Student: The target is a rhodanese domain-containing protein from Campylobacterota: MFLKDEWTQEELFRNKKILEKEGIKVVVIDTILKPLETIETITYNPYEMNNYPKNTVFVFYCDTGKTTKERIGYYRKKFPNYKCVSLKGGRAYFRPNFQLSDDE

The starting antibody Fv, numbered sequentially along each chain, is: VH: QITLKESGPTLVKPTQTLTLTCTFSGFSVTTPGIVASWIRQPPGKALEWLALITAKDVKINNPSLKSRLTVTKDTSKNQVVLTMTNMDPVDTATYYCARSYGELGFQYWGQGTLVTVSS VL: DIQMTQSPSSLSTSVGDRVTITCRASQGIFDALAWYQQKPGKAPKLLIYEASTLQSGVASRFSGSGSGTDFTFTISSLQPEDVATYFCQQSDDVPLTFGQGTKLEIK

Co-folded model of the target and the binder:
């Protein structure tokens, strides 16, 4: 699960909830200057991203998820102290009204 | 509408300190994701990257110039400033400021300013 | 430091010809490579970034390819206004480094 190249939106919301309860930060990285609704995003800048706590998870998104998936190996090289994952479907397929089904 | 303009002296003597200012128009030096760099080009030679400063004030200098370089940002004037100590005739070059998003190449350049170092 | 080596250093060819310029990195840089055009007395102009992505407003006759250490820049049909020096730049690691350039002329 946490070792995957891609997370779906459901996996992002579930894993962020789980990991943040354990003190592990999950940061959604905007590579296209187009913020997502309903979740905080941080603009990509490799010179600034090394200041996050060790073991932070970076979740990268683009328009459709294709570019960030293709680049995941590069992000892991750039950020070796962090887990790097691509958001499947990117901004185009992001559902702002999504809710976790098992959050009862 | 986005422009960068270098300003500062065009002639300095050996051992003097050079101070160059890059003034940004049409965007803020604090715009998320942007990186401002100083780059120089000796006459007829390749470009050499000198230093960068990010929107969040992360600074990186070219290690080949050791501690001669200081780069700072003045957000109230929307400017980035380069200071280079102990100038030498080999430092004669056109000095550019340039802007990129992260590592994506420099989309915007100033016109450049020629700095001549001679006695 | 990552050294960038361009080939050829100069090239003279005819309007309408296909132009190819190569750039080699001293270590793998994935696709963190940009191509620039510089005319005498002017600042460089970004043409291509991420090895193959065309910058907005740049003519489609310009293209780039490659990954790792070997990169190619192509002008599909040379135009008179393309007379310039062309150079690559890696952005994989600091210090950022540039190729020494290829001077392109029309014979």
């Amino acid at each position: 699960m946490f070792l995957k190249d891609e997370w779906t939106q459901e996996e992002l919301f579930r894993n962020k909830k789980i990991l943040e309860k354990e003190g592990i930060k999950v940061v959604v990285i905007d590579t296209i200057l187009k913020p997502l609704e309903t979740i905080e995003t941080i603009t990509y800048n490799p010179y600034e991203m090394n200041n996050y706590p060790k073991n932070t998870v970076f979740v990268f998104y683009c328009d459709t998820g294709k570019t960030t998936k293709e680049r995941i190996g590069y992000y892991r090289k750039k950020f070796p102290n962090y887990k790097c994952v691509s958001l499947k479907g990117g901004r185009a397929y992001f559902r702002p009204n999504f809710q976790l089904s098992d959050d009862e | 509408q986005i422009t960068l303009k270098e300003s500062g002296p065009t002639l300095v003597k050996p051992t003097q300190t050079l101070t160059l200012t890059c003034t940004f128009s049409g965007f803020s030096v604090t715009t998320p994701g942007i990186v401002a760099s100083w780059i120089r080009q000796p006459p007829g030679k390749a470009l050499e990257w000198l230093a960068l400063i990010t929107a969040k004030d992360v600074k990186i200098n070219n290690p080949s110039l050791k501690s001669r370089l200081t780069v700072t940002k003045d957000t109230s004037k929307n400017q980035v400033v380069l200071t280079m100590t102990n100038m030498d005739p080999v430092d004669t070059a056109t000095y550019y400021c340039a802007r990129s998003y992260g590592e994506l190449g420099f989309q915007y350049w100033g016109q450049g300013t020629l700095v001549t170092v001679s006695s | 430091d990552i050294q960038m080596t361009q080939s050829p250093s100069s090239l003279s060819t005819s309007v309408g010809d296909r132009v190819t310029i190569t750039c080699r990195a001293s270590q793998g840089i994935f696709d963190a490579l940009a191509w620039y055009q510089q005319k005498p007395g002017k600042a460089p102009k970004l043409l291509i970034y991420e090895a193959s992505t065309l910058q907005s407003g740049v003519a489609s006759r310009f293209s780039g390819s490659g990954s790792g250490t070997d990169f190619t820049f192509t002008i599909s049909s040379l135009q008179p206004e393309d007379v310039a020096t062309y150079f690559c730049q890696q952005s994989d690691d600091v210090p950022l480094t540039f190729g020494q350039g290829t001077k392109l002329e029309i014979k």

Tutor: Every structure and outcome here is a computed prediction rather than a measurement.

Student: What happens to binding when the antibody carries heavy-chain I60→N/Y101→W?

Tutor: Predicted binding stays level, so the starting design remains the incumbent. N60 gives up most of isoleucine's contact with target Y47, while W101 in CDR-H3 keeps target L33 and also reaches T43. The loss and gain may cancel, or neither may matter much.

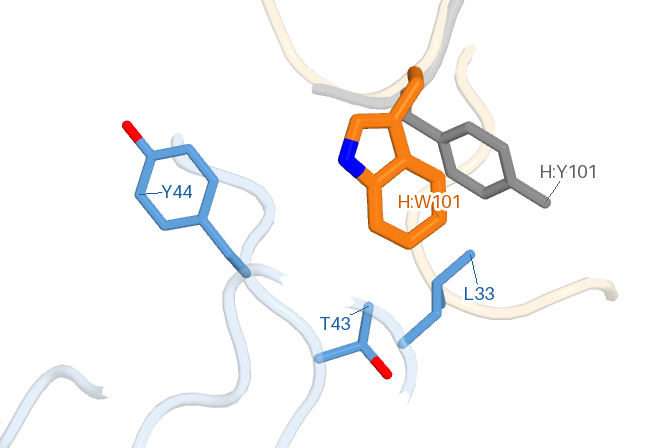
Heavy-chain Y101→W is shown with the old side chain gray, the new one orange, and target L33, T43 and Y44 blue. Only one of the repeated predictions is pictured each time, with dashes for its possible hydrogen bonds; the text counts only contacts that most of the models share.

Student: Is heavy-chain G102→K with light-chain F30→N/D31→N/L96→S a help, a hindrance, or neither?

Tutor: A large predicted hindrance, with no reliable bound structure. In the incumbent, light-chain F30 rests against target R71 and Y74, D31 forms a salt bridge with that arginine, and L96 grazes target Y47. The mutations remove a ring and a negative charge, and lysine may crowd target N45 to Y47. No single cause can be separated out.

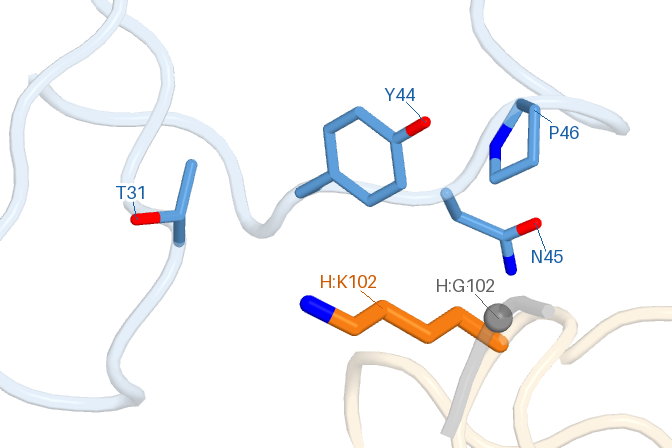
Heavy-chain G102→K is shown with target T31, Y44, N45 and P46.

Student: Does light-chain G28→N/D92→N sacrifice binding strength?

Tutor: No, predicted strength is preserved, and the incumbent stays. N92 in CDR-L3 loses the salt bridge to target K77 but keeps the backbone hydrogen bond to K78. Light-chain position 28 loses its faint contact with target K77, while light-chain F30 gains a contact there. That salt bridge seems dispensable.

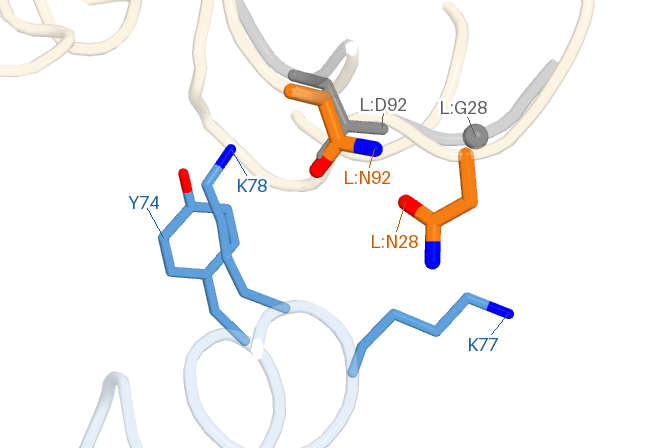
Light-chain G28→N/D92→N appears with target Y74, K77 and K78.

Student: Is heavy-chain G33→Y/I34→L/L52→E/A55→L an upgrade over the incumbent?

Tutor: No, it is a severe predicted downgrade, and the antibody cannot be placed with confidence. L52 in CDR-H2 normally lies against target Y47, where a charged glutamate may be costly to bury. G33 and A55, beside target N45 and E48 respectively, may also lack room to grow.

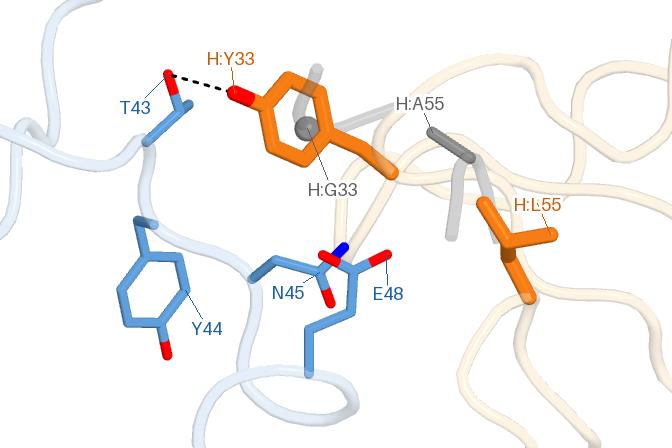
Heavy-chain G33→Y/A55→L is drawn with target T43, Y44, N45 and E48.

Student: Characterise the effect of light-chain I29→L/L96→W on binding.

Tutor: Very unfavourable: predicted binding suffers, and no dependable pose emerges. The original residues only brush target Y74 and Y47 respectively, so lost contacts explain little. Tryptophan may be too bulky at 96, a position that usually lies near the junction of the antibody's chains.

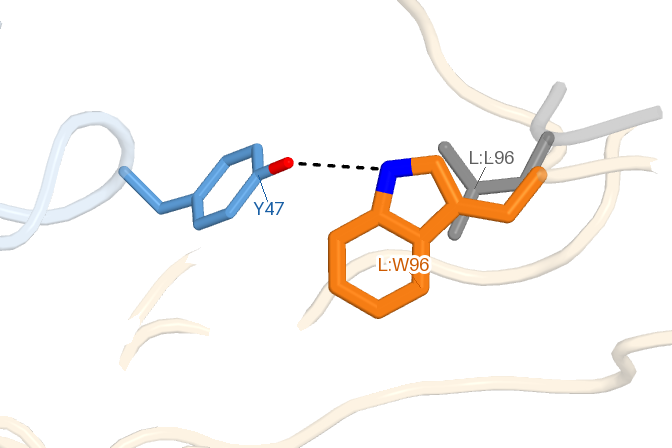
Light-chain L96→W is shown with target Y47.

Student: What happens to binding with heavy-chain Y101→I/E103→D?

Tutor: Predicted binding improves, making this the incumbent. I101 keeps tyrosine's contact with target L33, a natural hydrophobic pairing. The shorter D103 lies against target P46 and Y47, giving up hydrogen bonds to Y44 and Y74 and a salt bridge to K78. Those contacts do not explain the gain, though smaller side chains may let CDR-H3 settle better.

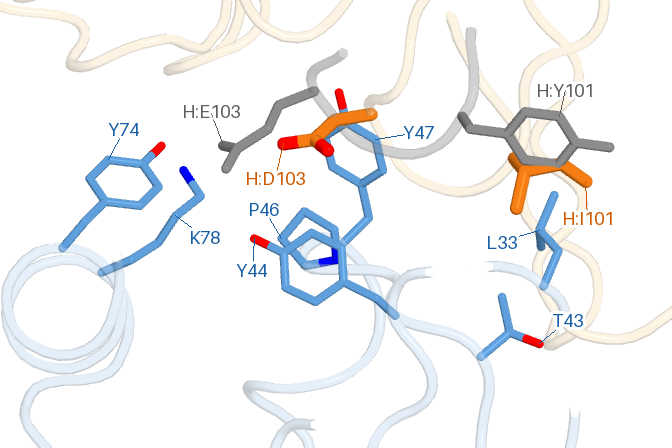
Heavy-chain Y101→I/E103→D appears with target L33, Y44, P46, Y47, Y74 and K78.

Student: What is your verdict on heavy-chain P32→Q/G102→F: help, hindrance, or neither?

Tutor: A major hindrance to predicted binding. Q32 gains a hydrogen bond to target T43, and F102 presses on target T31, L33, T43 and Y44, where glycine only skims the surface. However, light-chain F30 loses target R71, and light-chain D92 loses a hydrogen bond to target Y74. The added bulk may shift the whole fit.

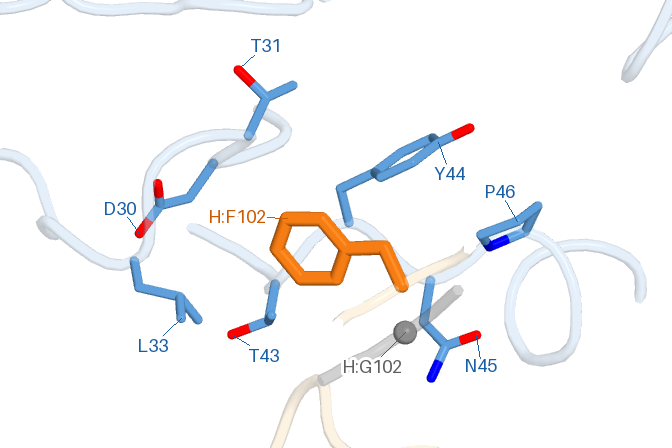
Heavy-chain G102→F is drawn with target T31, L33, T43 and Y44.

Student: Does heavy-chain T54→Y with light-chain A32→W sacrifice binding strength?

Tutor: Yes, much predicted strength is lost, and the bound arrangement is uncertain. Heavy-chain T54 normally hydrogen-bonds to target E48, and light-chain A32 just reaches target Y74. A large ring may not fit at one or both sites.

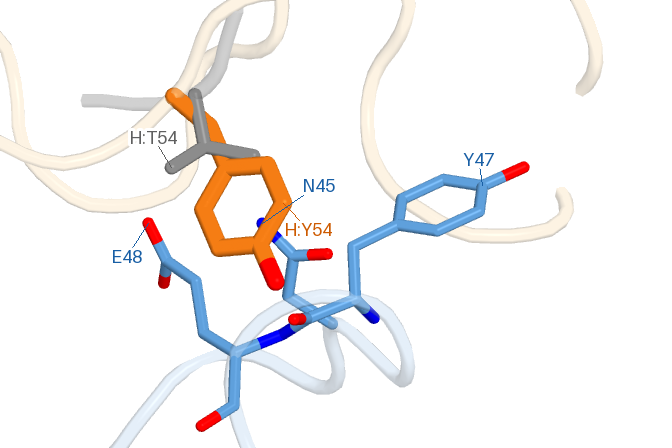
Heavy-chain T54→Y is laid onto the earlier design's pose beside target N45, Y47 and E48.

Student: Is heavy-chain K56→L with light-chain A32→V an upgrade?

Tutor: Yes, it is a predicted upgrade and becomes the incumbent. L56 keeps lysine's packing and backbone hydrogen bond with target E48, so a positive charge seems unnecessary there. V32 still only grazes target Y74. New backbone hydrogen bonds join heavy-chain G33 to target N45 and light-chain S91 to target Y47, suggesting better overall seating, though neither mutation can take the credit alone.

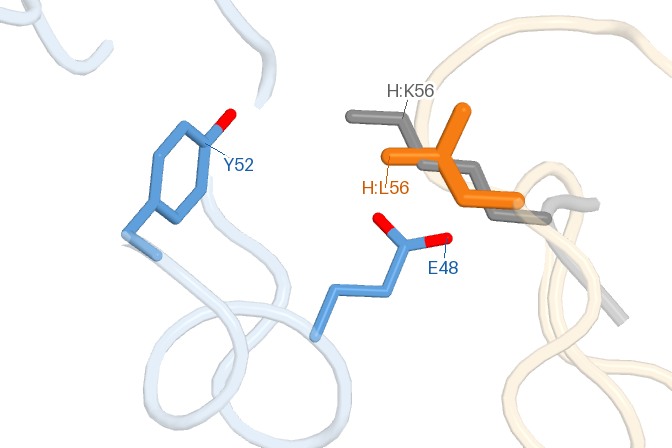
Heavy-chain K56→L is shown with target E48 and Y52.

Student: Characterise the effect of heavy-chain A55→N/G102→T with light-chain S91→V/D92→W.

Tutor: Unfavourable: modelled binding suffers badly. Light-chain W92 spreads over target Y74, K77 and K78, but loses aspartate's hydrogen bond to Y74 and salt bridge to K78. Light-chain V91 loses the bond to target Y47. On the heavy chain, N55 makes little contact, T102 presses on target Y44, and G33 loses its bond to target N45. The extra packing apparently cannot replace these polar contacts.

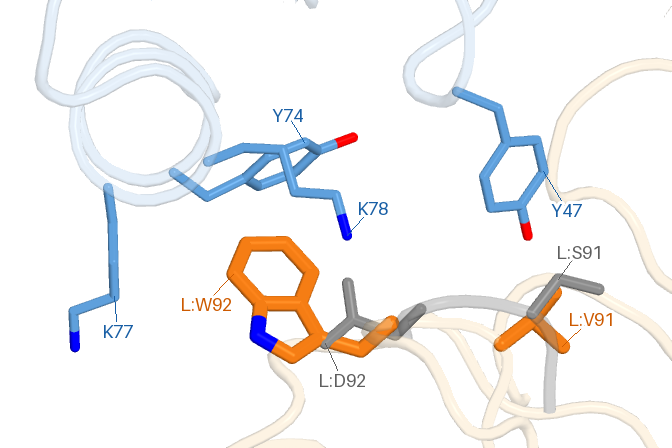
Light-chain S91→V/D92→W appears with target Y47, Y74, K77 and K78.

Student: What happens to binding with heavy-chain G102→A and light-chain F30→Y?

Tutor: Predicted binding deteriorates sharply. Y30 keeps target Y74 and trades R71 for K77, while A102 presses on target Y44. Hydrogen bonds to target N45, Y47 and Y74 disappear. Given the earlier rounds at heavy-chain 102, even a methyl group may be too much there.

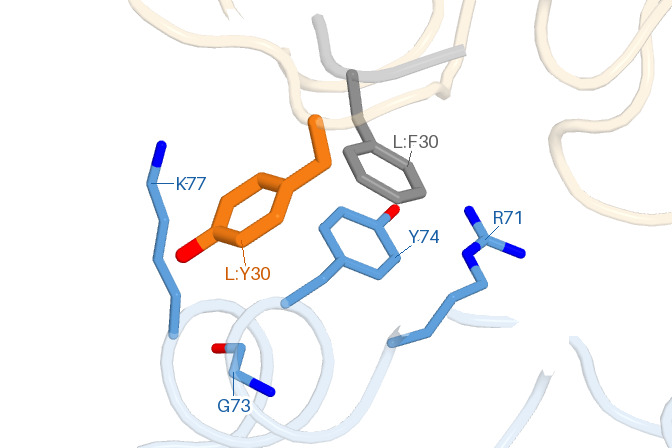
Light-chain F30→Y is drawn with target R71, G73, Y74 and K77.

Student: Is heavy-chain T54→I with light-chain V32→I a help, a hindrance, or neither?

Tutor: A large predicted hindrance. Light-chain I32 makes fuller contact with target Y74, but heavy-chain I54 lacks the hydroxyl that bonds to target E48. Backbone bonds from heavy-chain G33 and L56 to target N45 and E48 also go, so the larger side chains may unseat the heavy-chain loops.

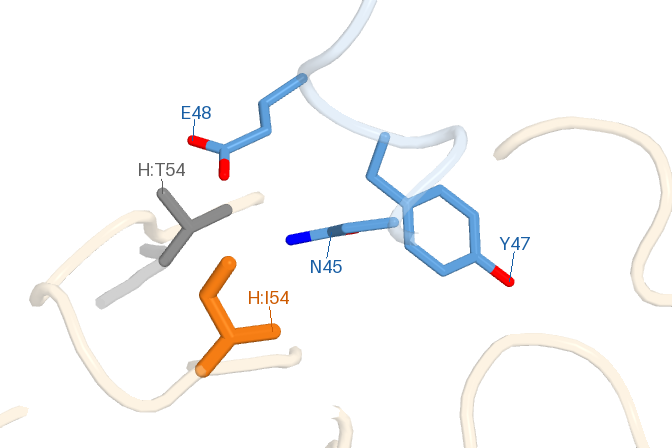
Heavy-chain T54→I is shown with target N45, Y47 and E48.

Student: Does heavy-chain I34→L with light-chain F30→Y/D31→F/T53→N sacrifice binding strength?

Tutor: No, predicted strength improves, and this becomes the incumbent. In CDR-L1, Y30 leaves target R71, keeps Y74 and hydrogen-bonds to K77. Light-chain F31 swaps a salt bridge for packing against target R71 and Y74, while light-chain E50 pairs with that arginine and V32 closes on that tyrosine. Aromatic cover seems to suit this helix, although light-chain S91 loses its bond to target Y47.

Heavy-chain L34 and light-chain N53 make little or no contact. The presence of F30→Y here also points to G102→A as the likelier problem in their shared round.

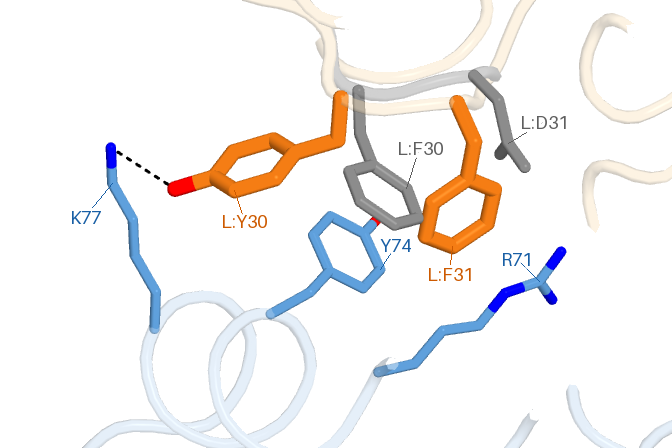
Light-chain F30→Y/D31→F appears with target R71, Y74 and K77.

Student: Is heavy-chain I101→S with light-chain S91→W an upgrade?

Tutor: No, it is a steep predicted downgrade. S101 still meets target L33, but offers less hydrophobic surface. W91 and heavy-chain I60 gain contact with target Y47, while light-chain D92 loses its salt bridge to target K78. Either weaker packing at 101 or crowding at 91 could be responsible.

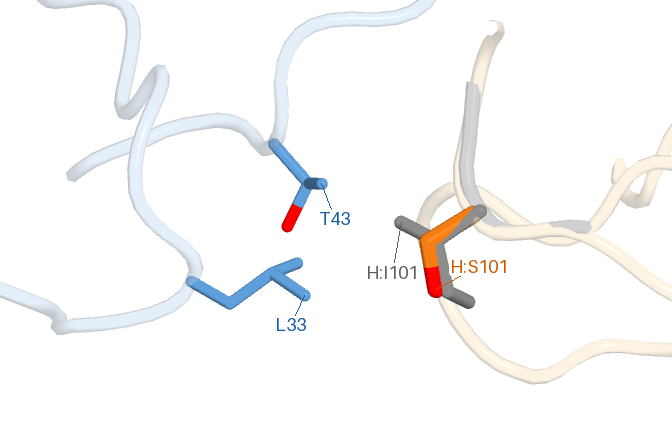
Heavy-chain I101→S is drawn with target L33 and T43.

Student: Characterise the effect of heavy-chain T54→K with light-chain S91→K.

Tutor: Strongly unfavourable: predicted binding suffers, with no trustworthy pose. Lysine might look like a partner for target E48, but it replaces threonine's compact hydrogen bond with a long, charged chain. There may be no room for that, either there or beside target Y47, where light-chain S91 sits.

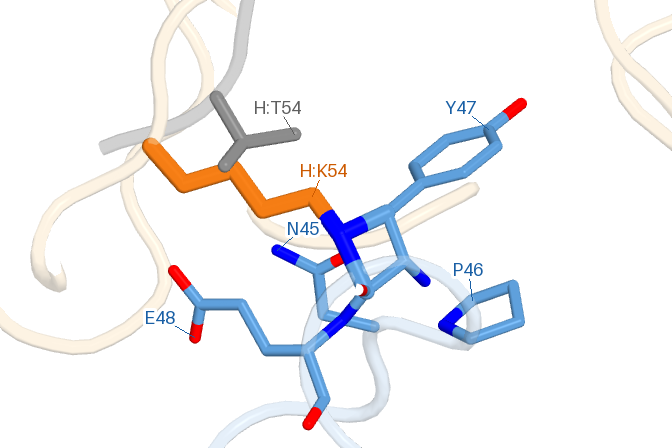
Heavy-chain T54→K is shown with target N45, P46, Y47 and E48.

Student: What happens to binding with heavy-chain T54→G and light-chain S91→T?

Tutor: Predicted binding stays level, so the incumbent stands. G54 loses the hydrogen bond to target E48, but the backbones of heavy-chain D57 and V58 bond to it instead. Light-chain T91 gains a backbone bond to target Y47. These may compensate, suggesting that small size matters more than the hydroxyl at heavy-chain 54.

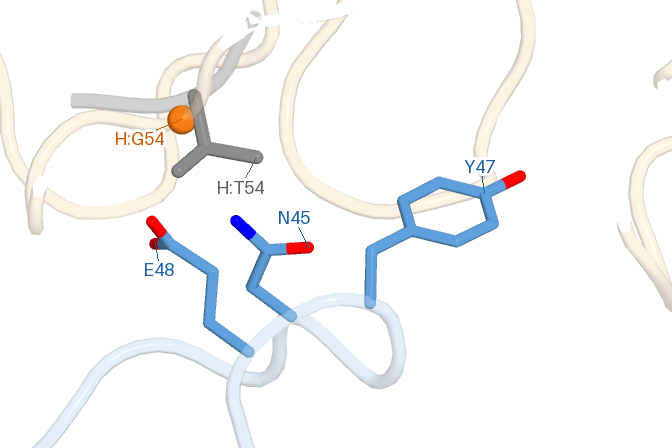
Heavy-chain T54→G appears with target N45, Y47 and E48.

Student: What is your verdict on heavy-chain G33→N/A55→S: help, hindrance, or neither?

Tutor: A predicted hindrance, though milder than the other losses. N33 gains a hydrogen bond to target T43 but loses the backbone bond to N45. S55 loses its backbone bond to target E48, and heavy-chain V58 no longer rests on that glutamate. The original contacts appear to be worth more.

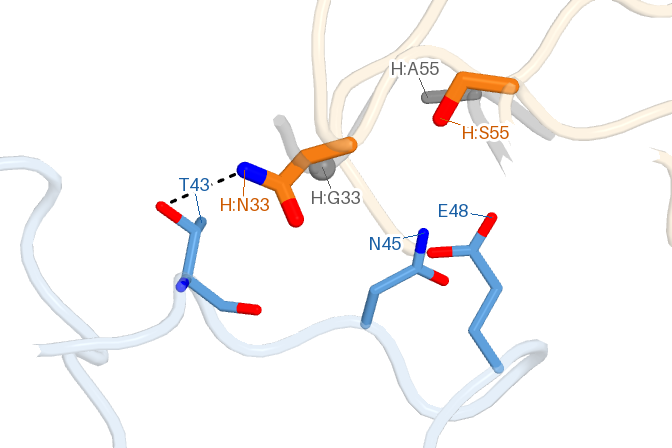
Heavy-chain G33→N/A55→S is drawn with target T43, N45 and E48.

Student: Which design is best overall?

Tutor: The one carrying heavy-chain I34→L/K56→L/Y101→I/E103→D and light-chain F30→Y/D31→F/A32→V/T53→N. It has a confidently modelled interface and far better predicted binding than the start: VH: QITLKESGPTLVKPTQTLTLTCTFSGFSVTTPGLVASWIRQPPGKALEWLALITALDVKINNPSLKSRLTVTKDTSKNQVVLTMTNMDPVDTATYYCARSIGDLGFQYWGQGTLVTVSS VL: DIQMTQSPSSLSTSVGDRVTITCRASQGIYFVLAWYQQKPGKAPKLLIYEASNLQSGVASRFSGSGSGTDFTFTISSLQPEDVATYFCQQSDDVPLTFGQGTKLEIK

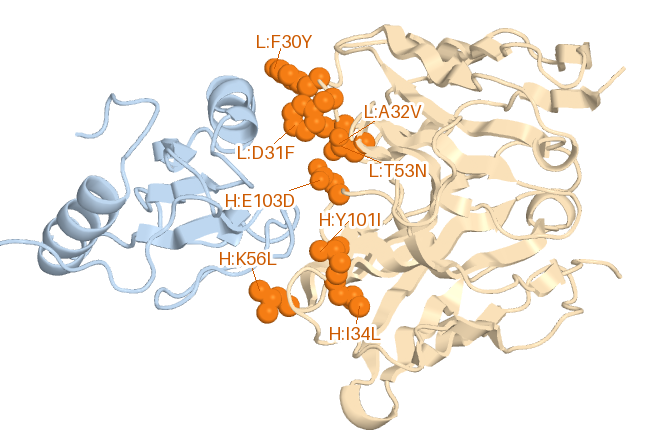
The final complex shows the target in pale blue and the binder in pale orange, with side chains that differ from the start as orange spheres.

Student: What does this target want from a binder?

Tutor: The predictions favour a close fit against its loops. Heavy-chain V35 and L52 give target Y47 hydrophobic partners, as heavy-chain I101 does for target L33, and the short heavy-chain D103 rests on target P46. Target E48 is held without a positive charge, by heavy-chain T54, the backbones of A55 and L56, and packing from V58.

Along the target helix from R71 to K78, they favour aromatics at light-chain 30 and 31 and a modest valine at 32, all around target Y74. Acidic light-chain E50 and D92 pair with target R71 and K78 on either side.

They also favour keeping glycine at heavy-chain 33 and 102, alanine at heavy-chain 55 and leucine at light-chain 96, and avoiding bulky or charged residues at heavy-chain 54 and light-chain 91. Every round combines mutations, so these preferences are inferences, but extra packing that comes at the cost of the backbone bond to target N45 repeatedly accompanies poorer predicted binding.